# Mutating a nanobody against a bacterial tRNA-binding protein

The target, a bacterial tRNA-binding protein: MASIDDFQALDIRAGTITASKDFPEAVKPAYQLWIDFGEALGQKKSSAQLTDLYTKEELIGKQVLAVVNFPDRQIAGFRSEVLVLGLYSENGVVLIQPDKQIYNGSKLG

The starting nanobody, numbered sequentially along its chain: EVQLVESGGGLVQTGDSLRLSCAASGSTSGIDAMAWFRQAPGKQRELVARVYNSGSIQYADFAKVRFTISRDTAKQTVYLQMSSLRPEDTAVYYCAVNVFLVDYWGQGTQVTVSS

Co-folded model of the target and the binder:
Amino acid sequence: MASIDDFQALDIRAGTITASKDFPEAVKPAYQLWIDFGEALGQKKSSAQLTDLYTKEELIGKQVLAVVNFPDRQIAGFRSEVLVLGLYSENGVVLIQPDKQIYNGSKLG
Amino acid sequence: EVQLVESGGGLVQTGDSLRLSCAASGSTSGIDAMAWFRQAPGKQRELVARVYNSGSIQYADFAKVRFTISRDTAKQTVYLQMSSLRPEDTAVYYCAVNVFLVDYWGQGTQVTVSS
Repeated sequence: MASIDDFQALDIRAGTITASKDFPEAVKPAYQLWIDFGEALGQKKSSAQLTDLYTKEELIGKQVLAVVNFPDRQIAGFRSEVLVLGLYSENGVVLIQPDKQIYNGSKLG
Repeated sequence: EVQLVESGGGLVQTGDSLRLSCAASGSTSGIDAMAWFRQAPGKQRELVARVYNSGSIQYADFAKVRFTISRDTAKQTVYLQMSSLRPEDTAVYYCAVNVFLVDYWGQGTQVTVSS
């Protein structure tokens, strides 16, 4: 059973994808993403397993939610700094997005 | 933590076959995918083949005909059967696994194919 303290321990923010690249060195298919989280947090990088349902081009400009307070993960030559949130479906991972445009860096609560 | 130990590499001649093995140990219950990658001198590491926990398999184009990946789920071991080897297959071959957000890598095993 999770507690409210468990929920509050995660720092989840909205950000906008500003760049995306193929990531052929990842063990599971993934894109490298650059995400703007506003002035305070700045730009962060993520490895995200979104290749089934999204082209890398269509991801640019989308707002996403990501956990920003996990330790970084080094994957080959790429440092993954945040975990982009998604939902598992039969056809692939579906992004979670804010319902309306919001400032980058806005906190999930 | 997951530890990976590759074996089966070596020096062979063009046309030969080799079977690479990779045993995973430690916290292996969460492994989603196991894969072989290779890296030739001066080149980027590239996928050879991957197998998902579901049994689904993907091969790089160069590997589709000549290489076969397989997995023994009881032993948490992944194999790469390489046939009709060519000098351009010379590389360090790495075993890798994915557990949730984390990729784990072996130390690599050298495969050298002489003409």

All structures and binding effects described here were computed, and none was measured.

## Round 1: Val102→Asp

The binder's Val102, in CDR3, only grazed the target's Arg73. Compared with the starting design, the Val102→Asp variant showed a predicted gain in affinity and became the baseline. Asp102 also made little direct contact, but a negative charge probably suited the neighbourhood of a positive arginine.

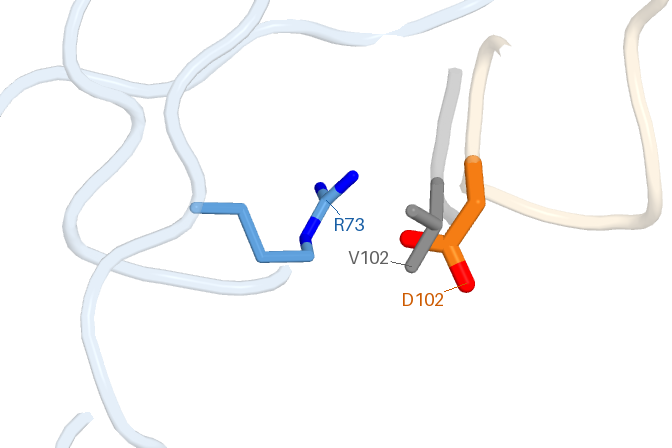
Val102→Asp beside target Arg73, with the old side chain in gray, the new one in orange and target residues in blue. Dashes in these pictures mark polar contacts in a single prediction; the discussion ignores those that don't recur across predictions.

## Round 2: Val97→Lys/Asn98→Tyr

In CDR3, Val97 brushed the target's Val27, while Asn98 rested against Val27 and Lys28. In silico, the pair left affinity about the same, and the baseline stayed.

Tyr98 kept those contacts and hydrogen-bonded to target Gln49, and binder Gln44 gained a hydrogen bond to target Glu25. However, binder Tyr52 left target Pro29, and binder Leu101 lost its backbone hydrogen bond to target Arg73. Gains and losses may have cancelled.

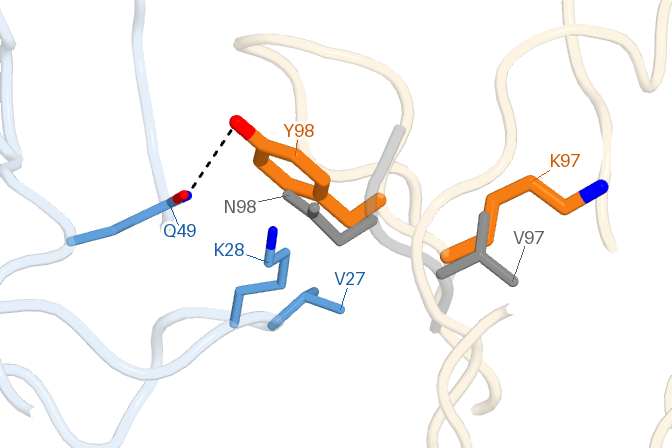
Val97→Lys/Asn98→Tyr with target Val27, Lys28 and Gln49.

## Round 3: Tyr52→Val/Leu101→Ile

Tyr52 in CDR2 lay against the target's Lys28 and Pro29. Leu101 in CDR3 touched target Arg73 and Leu83, with a backbone hydrogen bond to Arg73. The double mutant was predicted to bind more avidly and became the baseline.

Val52 kept only Pro29, and Ile101 kept its packing without the hydrogen bond. Meanwhile, binder Ala33 met target Val27, and the backbone of binder Phe100 bonded to target Gln49. The loops may have settled more snugly, though neither mutation could be credited alone.

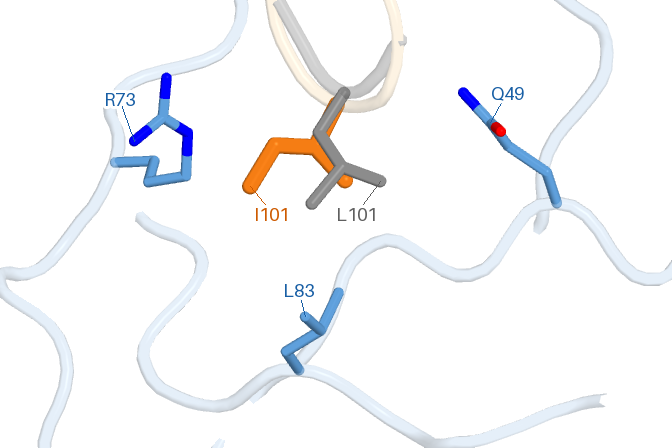
Leu101→Ile with target Gln49, Arg73 and Leu83.

## Round 4: Gly30→Pro/Val99→Ile

Neither Gly30 in CDR1 nor Val99 in CDR3 had lasting contact with the target. With both mutations, the modelled binder appeared to bind more tightly, and they were carried forward. The new residues also stayed clear of the target, so contacts did not explain the gain. Proline restricts the backbone and might have steadied CDR1.

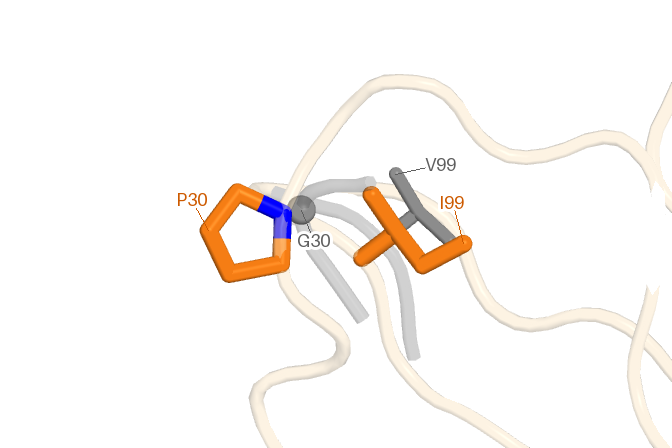
Gly30→Pro/Val99→Ile, with no target residue near enough to be drawn.

## Round 5: Ala35→Met/Arg50→Tyr

Ala35 in CDR1 skimmed the target's Val27. Arg50 in CDR2 hydrogen-bonded to the backbone of target Ala26 and Val27 and leaned on Pro29. The variant showed far poorer predicted binding and was dropped. No reliable pose emerged. Losing arginine's hold on the target loop, crowding from methionine, or both could have been responsible.

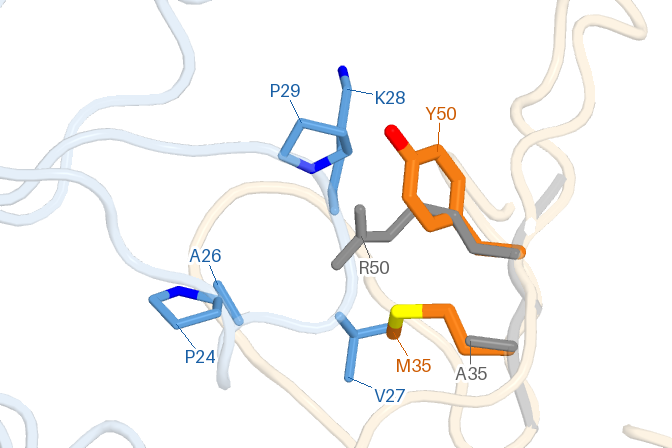
Ala35→Met/Arg50→Tyr laid onto the baseline's pose, near target Ala26, Val27 and Pro29.

## Round 6: Arg50→Pro/Ile101→Glu

Binder Arg50 held the target's Ala26, Val27 and Pro29, while Ile101 lay against target Arg73. These mutations severely undermined the computed interaction, and the baseline stood.

Pro50 still touched Pro29, but proline cannot donate hydrogen bonds. Glu101 rested on target Leu83 and formed no salt bridge with Arg73. Either the missing bonds or a charge against a greasy residue could have been costly.

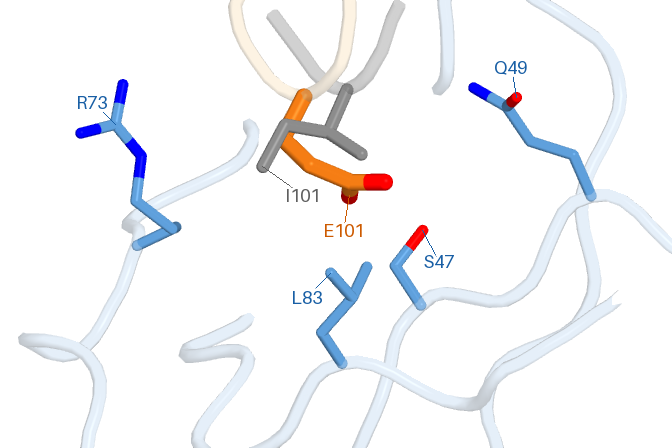
Ile101→Glu with target Gln49, Arg73 and Leu83.

## Round 7: Ala96→Val/Asp103→Asn

Both CDR3 residues touched the target's Val27, and Asp103 also hydrogen-bonded to its backbone. Relative to the baseline, the variant showed a large predicted loss of affinity and was discarded. Its placement on the target was uncertain. Asparagine removed a charged hydrogen-bond acceptor and valine added bulk, but their effects could not be separated.

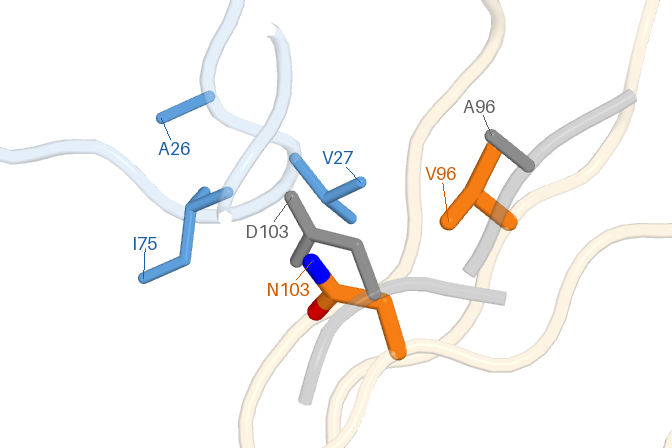
Ala96→Val/Asp103→Asn with target Ala26, Val27 and Ile75.

## Round 8: Ala33→Val/Val52→Phe/Asn53→Ser/Phe100→Trp

Ala33 in CDR1 touched the target's Val27 and Lys28. In CDR2, Val52 touched target Pro29, and Asn53 had no stable partner. Phe100 in CDR3 bonded through its backbone to target Gln49. In silico, the set raised affinity and became the baseline.

Val33 and Phe52 kept their predecessors' partners, and Ser53 stayed free. Trp100 retained the Gln49 bond, packed against target Leu83 and hydrogen-bonded to target Tyr88, although binder Asn98 lost a bond to Gln49. Tryptophan's broad ring and NH donor plausibly helped, but this mutation was never tested alone.

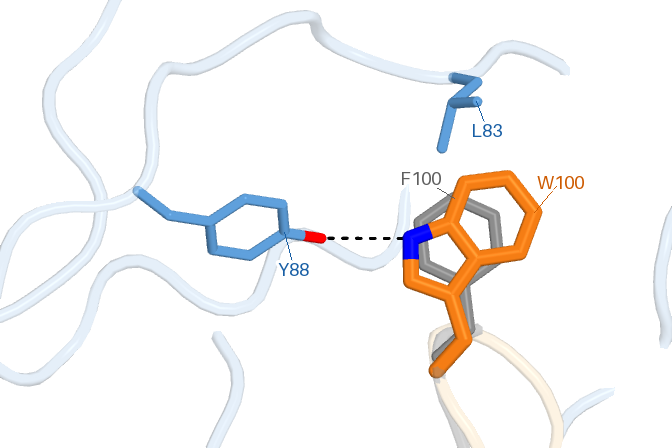
Phe100→Trp with target Leu83 and Tyr88.

## Round 9: Arg50→Leu/Ala96→Leu

Binder Arg50 gripped the target loop at Ala26, Val27 and Pro29, and Ala96 sat against the same Val27. The double mutant was expected to bind much less avidly than the baseline and was set aside. It found no dependable pose. Leucine's side chain offers no hydrogen bonds at position 50 and may have been too big at 96.

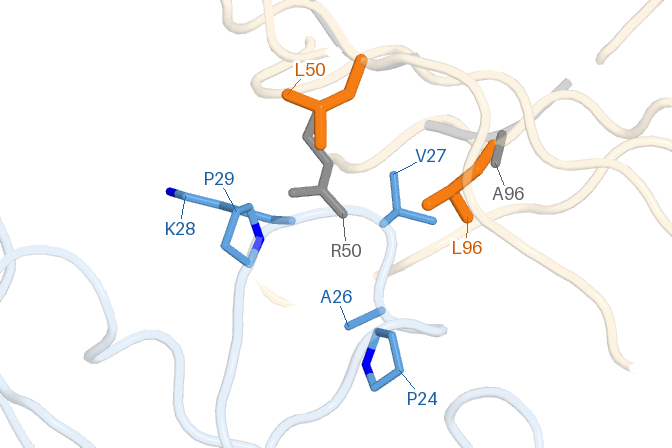
Arg50→Leu/Ala96→Leu placed on the baseline's pose, near target Ala26, Val27 and Pro29.

## Round 10: Arg50→Lys

This mutation kept the positive charge of the binder residue contacting target Ala26, Val27 and Pro29. With lysine, the modelled binder appeared to bind far less tightly, so arginine stayed.

Lys50 preserved the bonds to the target backbone but lost the packing against Pro29. Charge and hydrogen bonding were apparently not enough, and arginine's flat guanidinium group may have supplied a better fit.

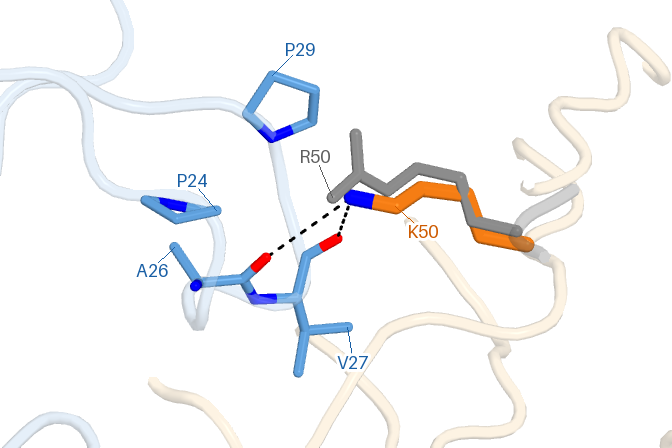
Arg50→Lys with target Ala26, Val27 and Pro29.

## Round 11: Ala96→Thr/Asp102→Ser

Binder Ala96 touched the target's Val27, and Asp102 by now formed a salt bridge with target Arg73. The variant showed essentially unchanged predicted binding, and the baseline was retained.

Thr96 still met Val27, while Ser102 only grazed Arg73. Either the salt bridge mattered little here or threonine made up for its loss.

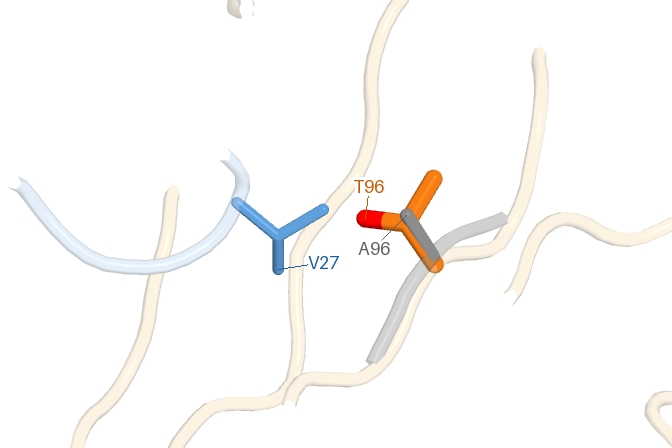
Ala96→Thr beside target Val27.

## Round 12: Ala96→Phe/Asp102→Ser

The same binder positions changed again: Ala96 against target Val27, and Asp102 paired with target Arg73. The computed interaction was badly undermined, and the variant was rejected.

No trustworthy pose was found. Because this design differed from the previous variant only at position 96, the drop pointed to phenylalanine, whose ring probably did not fit beside Val27.

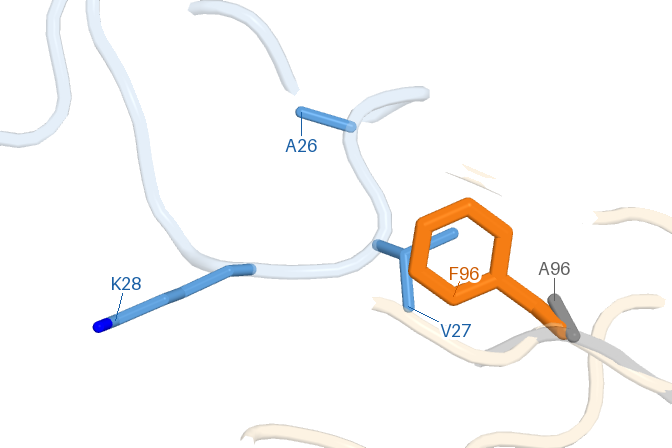
Ala96→Phe superposed on the baseline's pose, near target Ala26, Val27 and Lys28.

## Round 13: Asp103→Thr

Binder Asp103 lay against the target's Val27 and hydrogen-bonded to its backbone. Against the baseline, the threonine variant showed a steep predicted loss of affinity and was not kept.

Thr103 preserved the packing but lost the bond, and a salt bridge gained between binder Asp32 and target Lys28 did not compensate. The carboxylate probably anchored the target loop, consistent with the asparagine-containing variant in round 7.

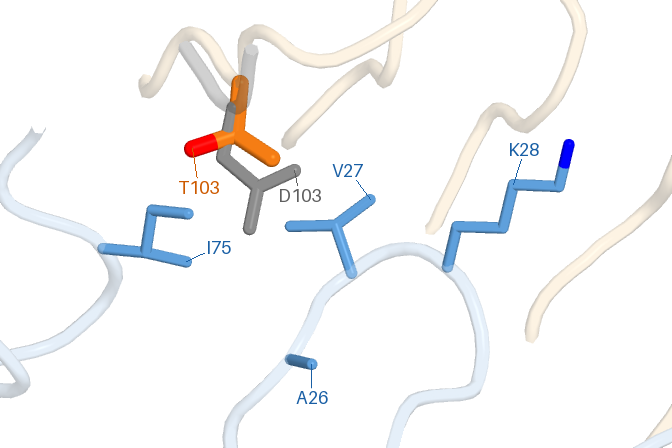
Asp103→Thr with target Ala26, Val27, Lys28 and Ile75.

## Round 14: Ile101→Trp

Binder Ile101 packed against the target's Arg73 and Leu83. In silico, tryptophan lowered affinity, so isoleucine remained.

Trp101 touched Leu83 but not Arg73, and neighbouring Trp100 traded its hydrogen bond to target Tyr88 for simple packing. Binder Asp32 gained a salt bridge and packing with target Lys28, again without rescuing the design. A second large ring may have disturbed the tip of CDR3.

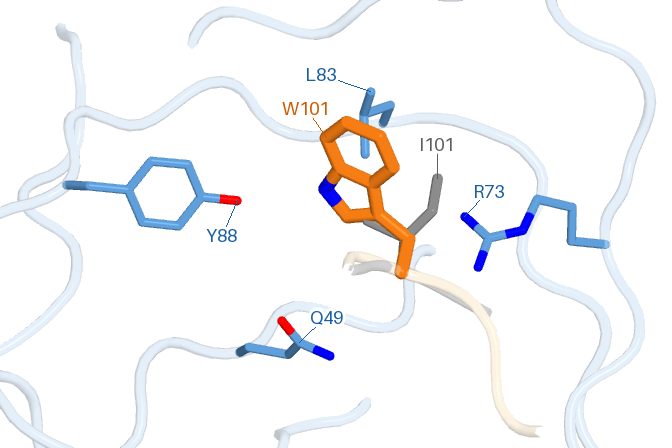
Ile101→Trp with target Gln49, Arg73, Leu83 and Tyr88.

## Round 15: Val97→Lys/Ile101→Leu

Binder Val97 had only glancing contact with target Val27, while Ile101 lay against target Arg73 and Leu83. The variant was predicted to bind far less avidly than the baseline and was dropped.

Both new residues kept the same partners, though binder Val33 lost touch with target Val27. That hardly explained so large a fall. Lys97 and Leu101 had coexisted without apparent cost in round 2, so their effect seemed to depend on the surrounding sequence.

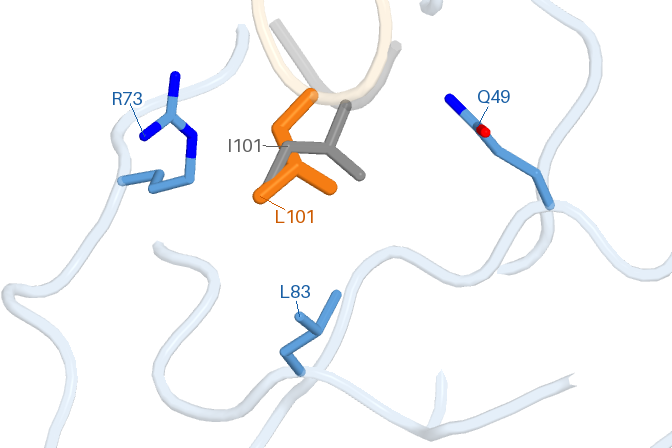
Ile101→Leu with target Gln49, Arg73 and Leu83.

## Round 16: Arg50→Tyr

Tyrosine was now tried alone in place of binder Arg50, the partner of target Ala26, Val27 and Pro29. The modelled binder appeared to bind much less tightly, and the baseline held.

Tyr50 packed against Val27 and Pro29 and bonded to the Ala26 backbone, but lost the bond to Val27. Of the residues tried here, only arginine combined the full backbone bonding with Pro29 packing, which likely explained its advantage.

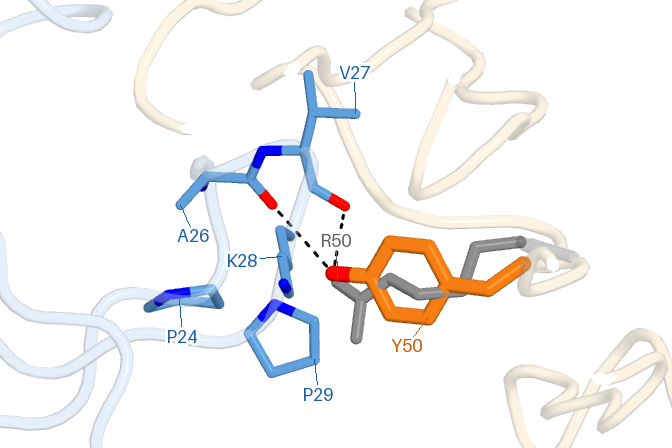
Arg50→Tyr with target Ala26, Val27 and Pro29.

## What this target wants from a binder

The best design came from round 8 and carried the mutations of rounds 1, 3 and 4. It had a confidently modelled interface and was predicted to bind far better than the starting nanobody.

Its sequence: EVQLVESGGGLVQTGDSLRLSCAASGSTSPIDVMAWFRQAPGKQRELVARVFSSGSIQYADFAKVRFTISRDTAKQTVYLQMSSLRPEDTAVYYCAVNIWIDDYWGQGTQVTVSS

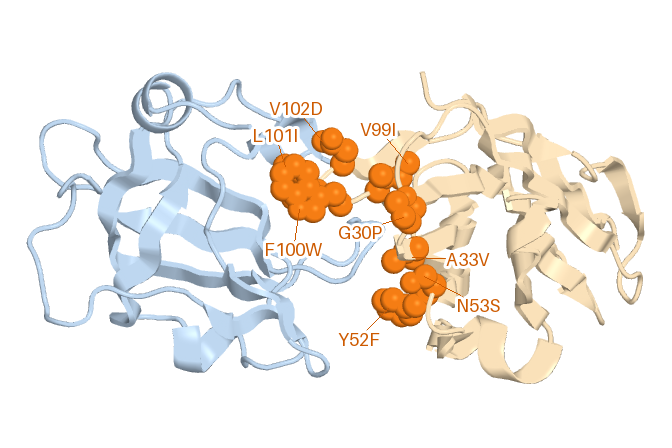
The final complex, with the target in pale blue, the binder in pale orange and the side chains that differ from the start as orange spheres.

Above all, the predictions favored a close grip on the target loop from Glu25 to Pro29. Binder Arg50 and Asp103 hydrogen-bonded to its backbone, and every variant that replaced either fared far worse. Binder Val33, Phe37, Ala96, Asn98 and Trp105 surrounded target Val27 with largely nonpolar packing, while Phe52 covered target Pro29. Position 96 suited a small side chain, alanine or threonine.

At a second patch, the predictions favored a design with binder Trp100 reaching target Gln49, Leu83 and Tyr88, and a compact, hydrophobic Ile101 against target Arg73 and Leu83. Aspartate beat valine at binder position 102, although its salt bridge to Arg73 did not appear essential. Binder Pro30 and Ile99 helped as a pair without any steady target contact.

The models argued against bulk at binder positions 96 and 101, against pairing Lys97 with Leu101 in the final design, and against even conservative substitutes for Arg50. Extra contacts with target Lys28 did not make up for those lost at either patch.